Computed substitutions in an antibody Fv against the Pseudomonas CdiI immunity protein domain-containing protein

The target is the CdiI immunity protein domain-containing protein from Pseudomonas; the sequence shown may be one domain of it: MKLPVLSHLLGCYFHQDWPEEYFDSAEALRNMLVDEPREMHVAGVREIDEVLGFNFSEKALEHLLVQEIGCFFAPDSEGLDYAGWLRKIREVLADGLPQC
The binder is an antibody Fv, with heavy and light chains each numbered sequentially from their own first residue; the starting design is: VH: EVQLVESGAEVKKPGSSVKVSCKASGGTFSDDAISWVRQAPGQGLEWMGGILFGYDAKNYAQKFQGRVTITADRSTSTVYMELSGLRSEDTAVYYCARLSILVLDYEDDLWGRGTLVTVSS VL: QSVLTQPPSASGTPGQRVTISCSGSSSINEFFPVYWYQQLPGTAPKLLIYRNDERPSGVPDRFSGSKSGTSASLAISGLRSEDEADYYCATLGNEGEFVVFGGGTKLTVL

Folding the sequences together gives this model.
């Protein structure tokens, strides 16, 4: 399954050494929103919706995101599974970060 | 050039099951999403479900949940759709298709010629 | 449960421009692309427009698509008798409905 936008967004902002670059996932997501154009946000939402629509098992979804995309964020660190975290990323790309 | 070759027409009795095959010819399925779409006589197109061929990943339309089973055989590059509990309103042409709407990297579809399934008493 | 609404029929004369609408307030939005299909009698559907406004190789440029707000449109310019067919819009569905087709429009060329 080819996911060029997710590979860019999740692979680049949550790469192997992402905690050396960002304080937390919120900072990584904020930089993603600011640095990437709206067209990339929209394309990312579409790719997430296709992934979620195929009903992957959590094990298959982990393989897709970690091994094929190169996303090194661990969703259980925030009490989420991979599907739940993808829904969070979708919401951020579509609507932006929640205001504090 | 890959073509989708479906199995031949079938006549079935109410309450029985039908299993339609869809084989890749001139190539193989890789990580493609293969869908089943049906069309009753004089009616519109209706998506039934699909399978992502290299993964344990399926989705069935809610209308068909519990009656449809889609499976794949990697060794023969074949996808199967089985519909159980057949009724007269299941009389339709059943297409297999690689829909580009479900595969972002494709700029065109592949469609089988369709398999007519007739359910009559 | 997504619904795409198309007029059941449309007509035009050779050489004219005809448009076919597709609307769905819960289905057509910024994120869900609209696709269009042509189905000639007795044949499988053929992809005519993908990703709102793009054409597969071999589809003439007199076929065009657009999307605005909660609706989409297929336009056929230079209408020909061979364009007499059924036309379907489609989009990605929400939640458990992966692909949604419109009800179809029967185009008659007078």
């Amino acid at each position: 399954m080819k996911l060029p936008v997710l590979s860019h967004l999740l692979g680049c902002y949550f790469h192997q050494d992402w905690p050396e670059e960002y304080f937390d996932s919120a900072e990584a997501l904020r930089n993603m929103l600011v640095d990437e154009p709206r067209e990339m946000h929209v394309a990312g939402v579409r790719e997430i919706d296709e992934v979620l629509g195929f009903n992957f098992s959590e094990k298959a979804l982990e393989h897709l995101l970690v091994q094929e995309i190169g996303c090194f964020f661990a969703p259980d660190s925030e009490g989420l599974d991979y599907a739940g975290w993808l829904r969070k990323i979708r919401e951020v790309l579509a609507d932006g970060l929640p205001q504090c | 050039e890959v073509q989708l070759v479906e199995s031949g027409a079938e006549v079935k009795k109410p309450g029985s099951s039908v299993k339609v095959s869809c084989k890749a010819s001139g190539g193989t399925f890789s990580d493609d999403a293969i869908s089943w779409v049906r069309q009753a006589p004089g009616q519109g197109l209706e998506w039934m479900g699909g399978i992502l061929f290299g993964y344990d990943a399926k989705n069935y339309a809610q209308k068909f949940q519990g009656r449809v089973t889609i499976t794949a055989d990697r060794s023969t590059s074949t996808v199967y759709m089985e519909l159980s509990g057949l009724r007269s309103e299941d009389t339709a042409v059943y297409y297999c298709a690689r829909l580009s709407i479900l595969v972002l990297d494709y700029e065109d579809d592949l469609w089988g010629r369709g398999t007519l399934v007739t359910v009559s008493s | 449960q997504s619904v795409l609404t198309q007029p059941p029929s449309a007509s035009g004369t050779p050489g004219q421009r005809v448009t076919i609408s597709c609307s769905g307030s819960s289905s057509i939005n910024e994120f869900f692309p609209v696709y269009w299909y042509q189905q000639l009698p007795g044949t499988a559907p053929k992809l005519l427009i993908y990703r709102n406004d793009e054409r597969p190789s071999g589809v003439p440029d007199r076929f065009s698509g657009s999307k605005s707000g909660t609706s989409a449109s297929l336009a056929i310019s230079g209408l020909r008798s061979e364009d007499e067919a059924d036309y379907y819009c489609a989009t990605l569905g929400n939640e458990g409905e992966f692909v949604v087709f419109g009800g179809g429009t029967k185009l008659t060329v007078l």
Every structure and every binding outcome described here is computed, and none has been measured.

Trial 1 makes one substitution in the starting design, heavy D31G. D31 sits in CDR-H1, where its side chain hydrogen-bonds to the backbone of target M1. Scored heavy D31G by computation. Predicted verdict: a large loss. The model gives no reliable placement for G31, so its contacts can't be read. Glycine has no side chain to make that hydrogen bond, which probably accounts for at least part of the loss. The starting design remains the best design so far.

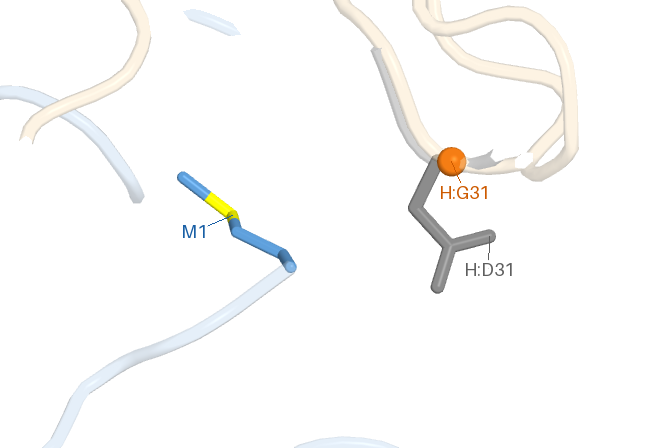
Heavy D31G laid onto the earlier design's pose, with the old side chain in gray, the new residue in orange and target M1 in blue. Throughout, dashed lines are the polar contacts of just the one model drawn; the text follows the consensus of the predictions, so the two can differ.

Trial 2 returns to the starting design and pairs heavy L52D with light F31G. L52, in CDR-H2, rests against target M1, F54 and F56. F31, in CDR-L1, covers target V42, V45 and A94. Predicted binding after heavy L52D/light F31G is much weaker, and the pair is dropped. Neither new residue can be placed with confidence. A plausible reason is that a charge replaces one greasy contact and an empty space the other, though the pair can't be separated.

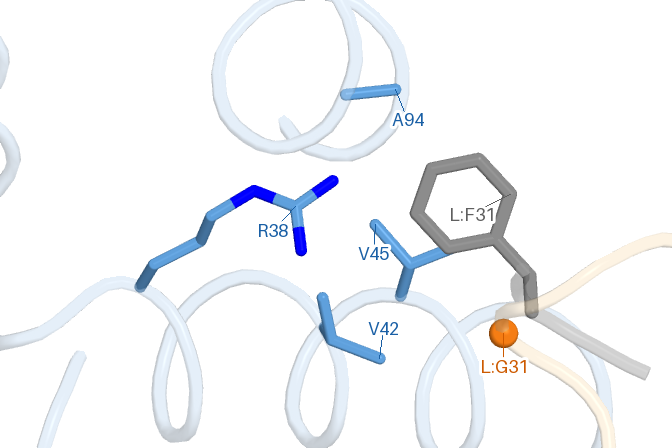
Light F31G beside target R38, V42, V45 and A94.

Trial 3 combines heavy L104P with light F98D, again in the starting design. L104, in CDR-H3, lies against target R46 and E47, while F98, in CDR-L3, contacts target E50, G53 and F54. For binding to the target, heavy L104P/light F98D is predicted to be detrimental, a plain loss, and the starting design stays in front. The new contacts are unresolved. D98 would bring a negative charge close to target E50, a likely source of repulsion, but proline may contribute as well.

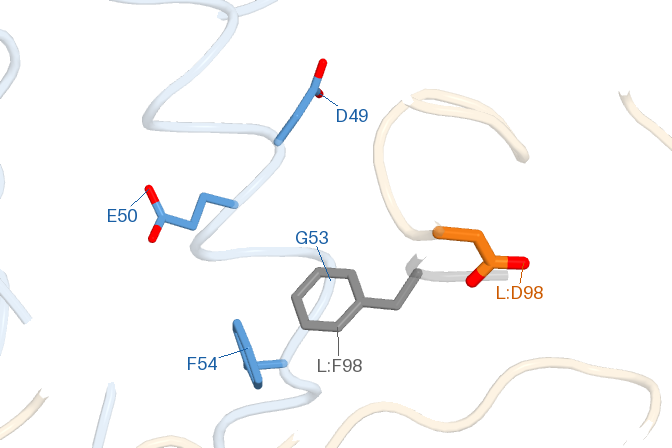
Light F98D beside target D49, E50, G53 and F54.

Trial 4 tests heavy Y55L together with light R51G. Y55, in CDR-H2, packs against target F56 and hydrogen-bonds to target E68; R51, in CDR-L2, only grazes target R46. Incorporating heavy Y55L/light R51G is expected to reduce affinity by a large margin, so neither substitution is kept. The model doesn't settle on a position for L55 or G51. Leucine stays greasy but has neither the aromatic ring nor the hydroxyl of tyrosine, which may explain much of the loss, given how little R51 touches.

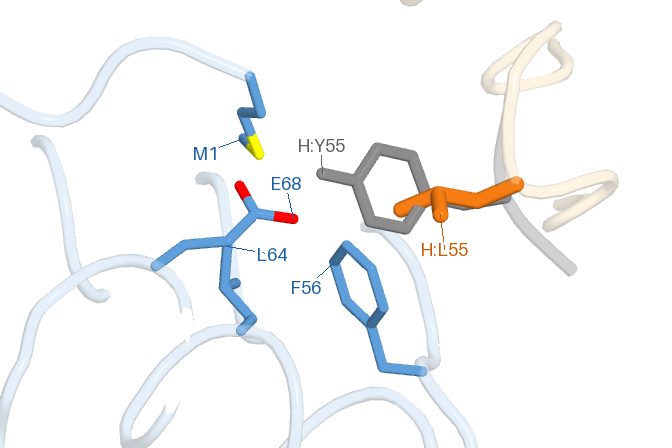
Heavy Y55L laid onto the earlier design's pose, near target M1, F56, L64 and E68.

Trial 5 joins two heavy-chain substitutions, A33L and N59H. A33, in CDR-H1, is a small residue against target F54. N59, in CDR-H2, uses its side chain to hydrogen-bond to the backbone of target G53. Scored heavy A33L/N59H by computation. Predicted verdict: a large loss, and the starting design is still the one to beat. With no trustworthy placement for either residue, the contacts don't explain the result. Both new side chains are bulkier, so crowding is one possibility.

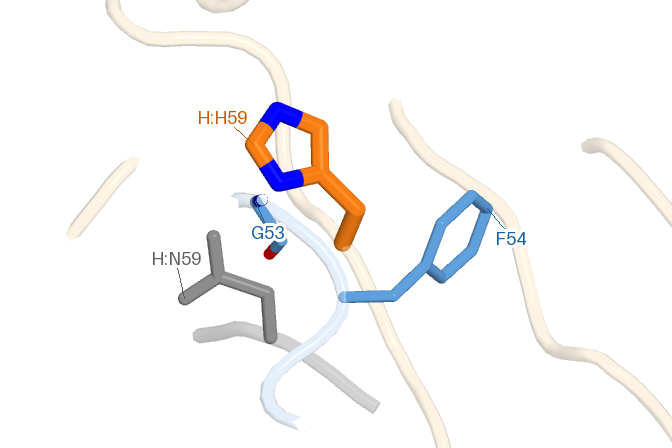
Heavy N59H beside target G53 and F54.

Trial 6 makes heavy Y55R with heavy L104H. The tyrosine is the one that meets target F56 and E68, and the leucine is the one lying against target R46 and E47. Predicted binding after heavy Y55R/L104H is much weaker than in the starting design, which carries on unchanged. The new contacts can't be read. Arginine could in principle attract the negative E68, yet it gives up the aromatic ring beside F56, and that may cost more. The share due to histidine is unknown.

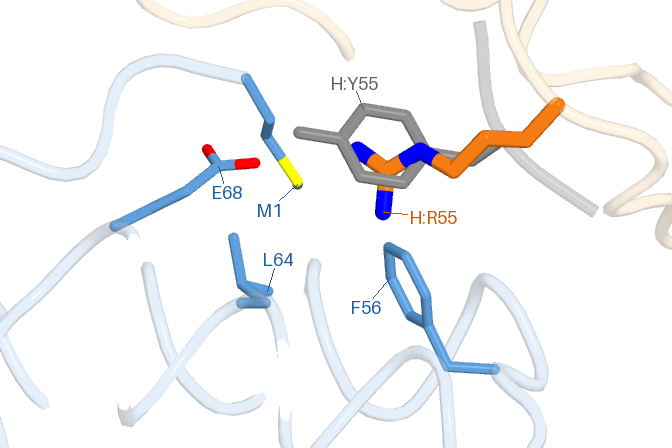
Heavy Y55R laid onto the earlier design's pose, near target M1, F56, L64 and E68.

Trial 7 repeats heavy Y55R in the starting design, this time with heavy I101V. I101, in CDR-H3, has only slight contact with target R46 and E50. For binding to the target, heavy Y55R/I101V is predicted to be strongly detrimental, and it is not adopted. Again the model can't position the new residues. Isoleucine to valine is a small trim at a lightly used spot, so Y55R is the likelier cause, though no trial tests it alone.

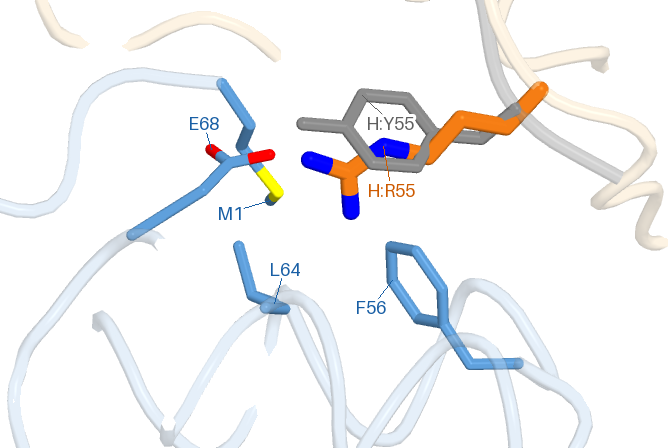
Heavy Y55R, here paired with I101V, laid onto the earlier design's pose near target M1, F56, L64 and E68.

Trial 8 places light R51S and light F98N in the starting design. R51 grazes target R46; F98 covers target E50, G53 and F54. Incorporating light R51S/F98N is not expected to alter affinity appreciably, and the starting design is retained. S51 has no lasting contact with the target. N98 packs on G53 and its side chain hydrogen-bonds to the G53 backbone, while heavy L104 loses its packing on E47. The new hydrogen bond may offset the lost aromatic surface, and asparagine, unlike aspartate, brings no charge toward E50.

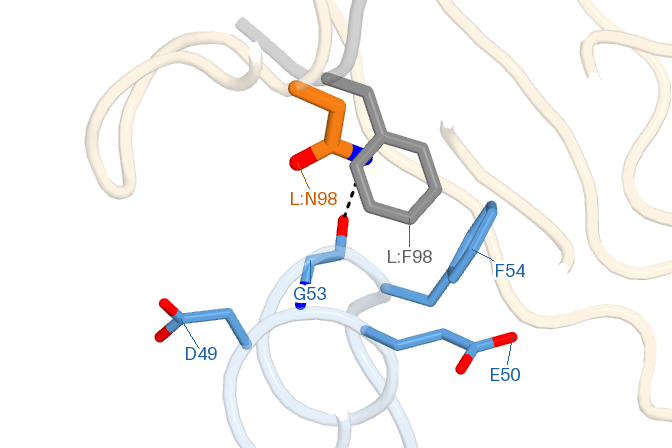
Light F98N beside target D49, E50, G53 and F54.

Trial 9 is a single substitution in the starting design, light F32H. F32, in CDR-L1, makes only light contact with target D49 and R90. Scored light F32H by computation. Predicted verdict: a plain gain, so this variant becomes the best design so far. H32 now hydrogen-bonds to D49. A polar ring probably suits this charged neighborhood better than a purely greasy one.

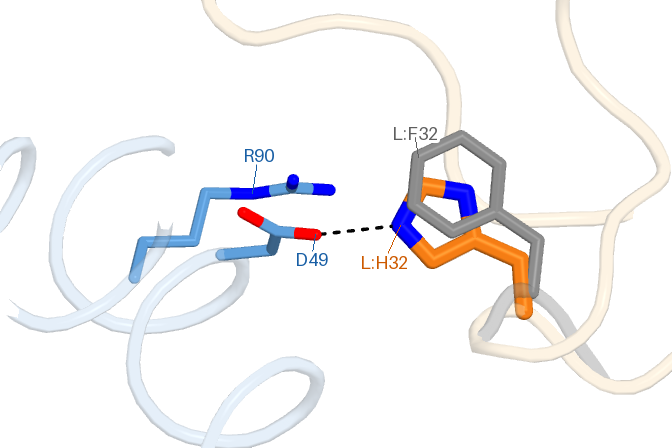
Light F32H beside target D49 and R90.

Trial 10 builds on the design carrying H32 and adds light F31D and light Y35S. F31 still covers target V42, V45 and A94, and Y35, also in CDR-L1, hydrogen-bonds to target R46. Predicted binding after light F31D/Y35S is much weaker, and the H32 design stands. Neither replacement is placed reliably. Aspartate would set a charge against a greasy patch, a probable penalty, while the smaller serine may not reach R46 as tyrosine does.

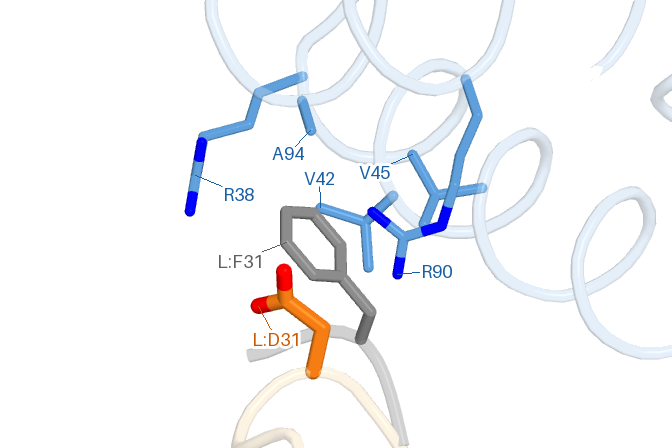
Light F31D beside target R38, V42, V45, R90 and A94.

Trial 11 takes the H32 design and changes heavy D31N along with light F31I. In this model D31 only brushes target M1, and F31 keeps its contacts with V42, V45 and A94. For binding to the target, heavy D31N/light F31I is predicted to be detrimental, a plain loss, and it is set aside. N31 touches M1 as lightly as before. I31 packs on V45 and R46 but no longer on V42 or A94. Isoleucine is greasy but smaller and not aromatic, so it may cover the patch less fully.

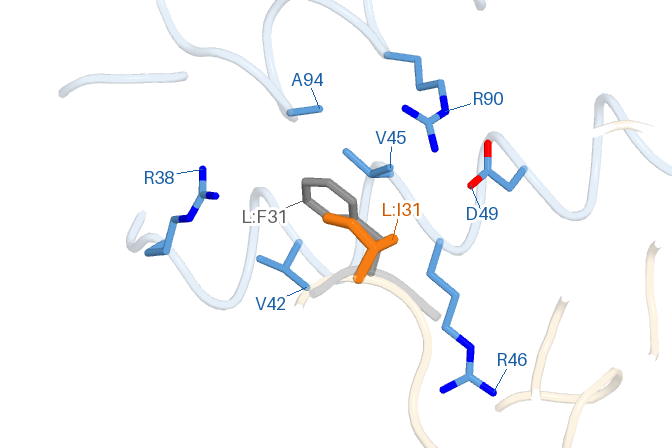
Light F31I beside target R38, V42, V45, R46, D49, R90 and A94.

Trial 12 adds heavy L52V and heavy D105Y to the H32 design. L52 contacts target M1, F54 and F56; D105, in CDR-H3, packs on target K2. Incorporating heavy L52V/D105Y is expected to boost affinity, a plain gain, and both substitutions are carried forward. V52 keeps all three contacts of the leucine, and Y105 still packs on K2. Heavy N59 gains packing on F54, while light Y35 loses its hydrogen bond to R46. Tyrosine offers K2 a broad aromatic surface, which may help, but the two substitutions aren't tested apart.

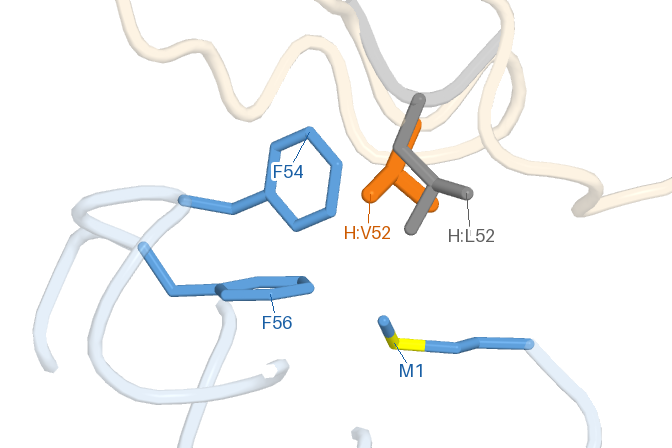
Heavy L52V beside target M1, F54 and F56.

Trial 13 starts from this improved design and introduces heavy G50K and heavy N59G. G50, in CDR-H2, barely meets target F54. N59 hydrogen-bonds to the G53 backbone and packs on G53 and F54. Scored heavy G50K/N59G by computation. Predicted verdict: a large loss, with no change to the best design so far. K50 does hydrogen-bond to the G53 backbone, but G59 has no steady contact. Heavy K58 loses its backbone pairing with F54, and light F98 loses its packing on E50 and G53. The lysine's new bond apparently doesn't make up for these losses.

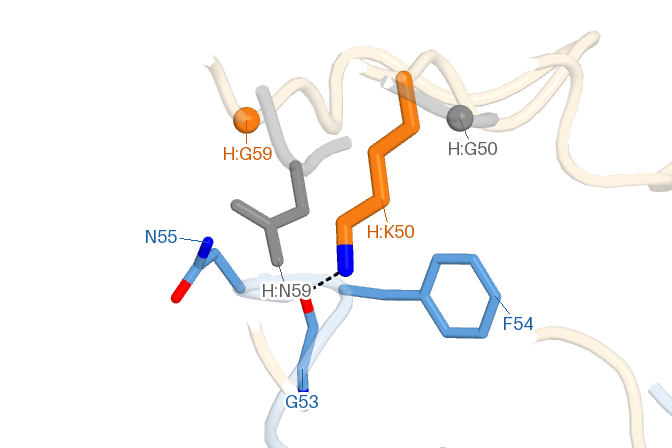
Heavy N59G and G50K beside target G53, F54 and N55.

Trial 14 pairs heavy A33G with heavy Y105W. A33 packs on target F54, and Y105 on target K2. Predicted binding after heavy A33G/Y105W is much weaker, so A33 and Y105 stay. W105 actually reaches further, packing on K2, P4 and V5 and hydrogen-bonding to E47. G33, however, hardly meets F54, and heavy N59 no longer packs there. Reduced cover over F54 may be part of the answer, but the contacts don't fully explain so large a drop.

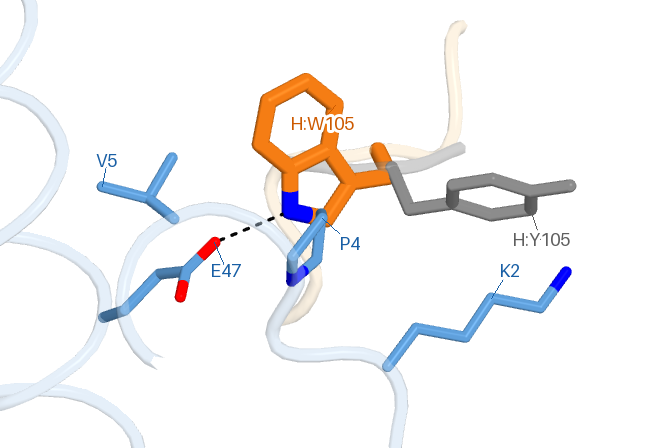
Heavy Y105W beside target K2, P4, V5 and E47.

Trial 15 adds heavy L104S and light G93D to the best design so far. L104 now has only faint contact with target A43, R46 and E47; G93, in CDR-L3, has no steady contact. For binding to the target, heavy L104S/light G93D is predicted to be beneficial, a plain gain, and both are kept. S104 hydrogen-bonds to E50 through both its backbone and its side chain. D93 still touches nothing steadily. Elsewhere, heavy D32 forms a salt bridge with K2, heavy Y55 packs on E68 and light N94 hydrogen-bonds to D49, while light F98 loses E50. A small polar residue likely suits the charged surroundings of position 104 better than leucine.

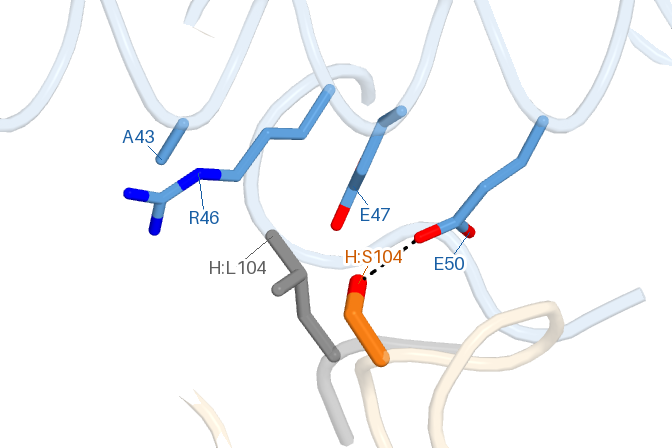
Heavy L104S beside target A43, R46, E47 and E50.

Trial 16 makes heavy V103S and light L92F in the design just formed. V103, in CDR-H3, hardly touches target E50, and L92, in CDR-L3, has no steady contact. Incorporating heavy V103S/light L92F is not expected to alter affinity noticeably, and the substitutions are not carried forward. S103 touches E50 as faintly as valine did. F92 packs on D49, as light H32 now does too, but light N94 gives up its own packing there. The contacts seem to be exchanged rather than added.

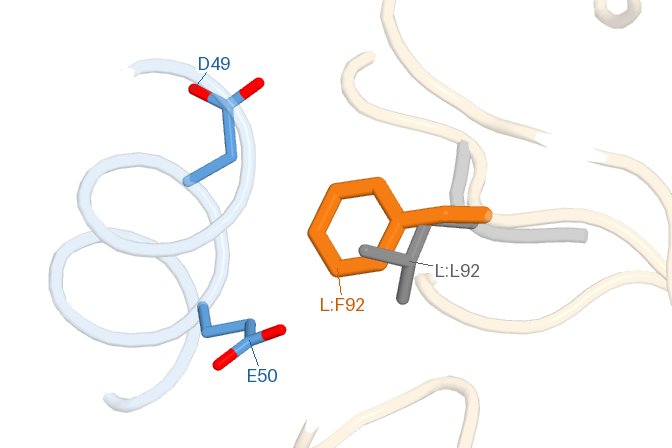
Light L92F beside target D49 and E50.

The best design overall is therefore the one from trial 15, carrying heavy L52V/L104S/D105Y and light F32H/G93D. Its predicted binding is far stronger than that of the starting design: VH: EVQLVESGAEVKKPGSSVKVSCKASGGTFSDDAISWVRQAPGQGLEWMGGIVFGYDAKNYAQKFQGRVTITADRSTSTVYMELSGLRSEDTAVYYCARLSILVSYYEDDLWGRGTLVTVSS VL: QSVLTQPPSASGTPGQRVTISCSGSSSINEFHPVYWYQQLPGTAPKLLIYRNDERPSGVPDRFSGSKSGTSASLAISGLRSEDEADYYCATLDNEGEFVVFGGGTKLTVL

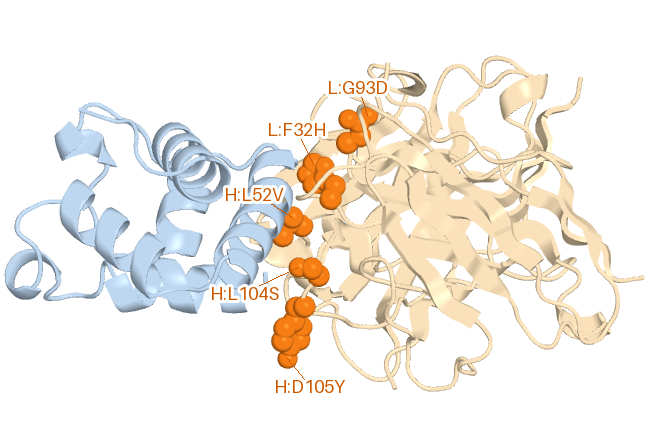
The whole final complex, with the target in pale blue, the binder in pale orange and the side chains that differ from the start as orange spheres.

For this target, the predictions favor a greasy, aromatic core with polar groups placed around it. On the heavy chain, position 55 wants tyrosine, which meets target F56 and E68; leucine and arginine both accompany large losses. Position 52 wants a compact greasy residue against M1, F54 and F56, and valine serves there. Position 33 seems to want alanine, since larger and smaller replacements both appear in losing pairs. N59 is worth keeping for its hold on G53, and D31 should not be cut back to glycine, the clearest single loss.

Around target K2, tyrosine at heavy 105 is favored, while a larger tryptophan brings more contacts without a predicted benefit, though it was tried only alongside A33G. At heavy 104, serine near E50 looks better than leucine, with the caution that it arrived together with light G93D.

On the light chain, position 31 wants phenylalanine over V42, V45 and A94; glycine, aspartate and isoleucine all sit in weaker variants. Position 32 favors histidine beside D49, a gain seen in isolation. Position 98 tolerates phenylalanine or asparagine, but aspartate near E50 is best avoided. Broadly, the predictions advise against putting charge into the greasy contacts, stripping side chains that hold the target's backbone, or judging a substitution by its number of new contacts alone.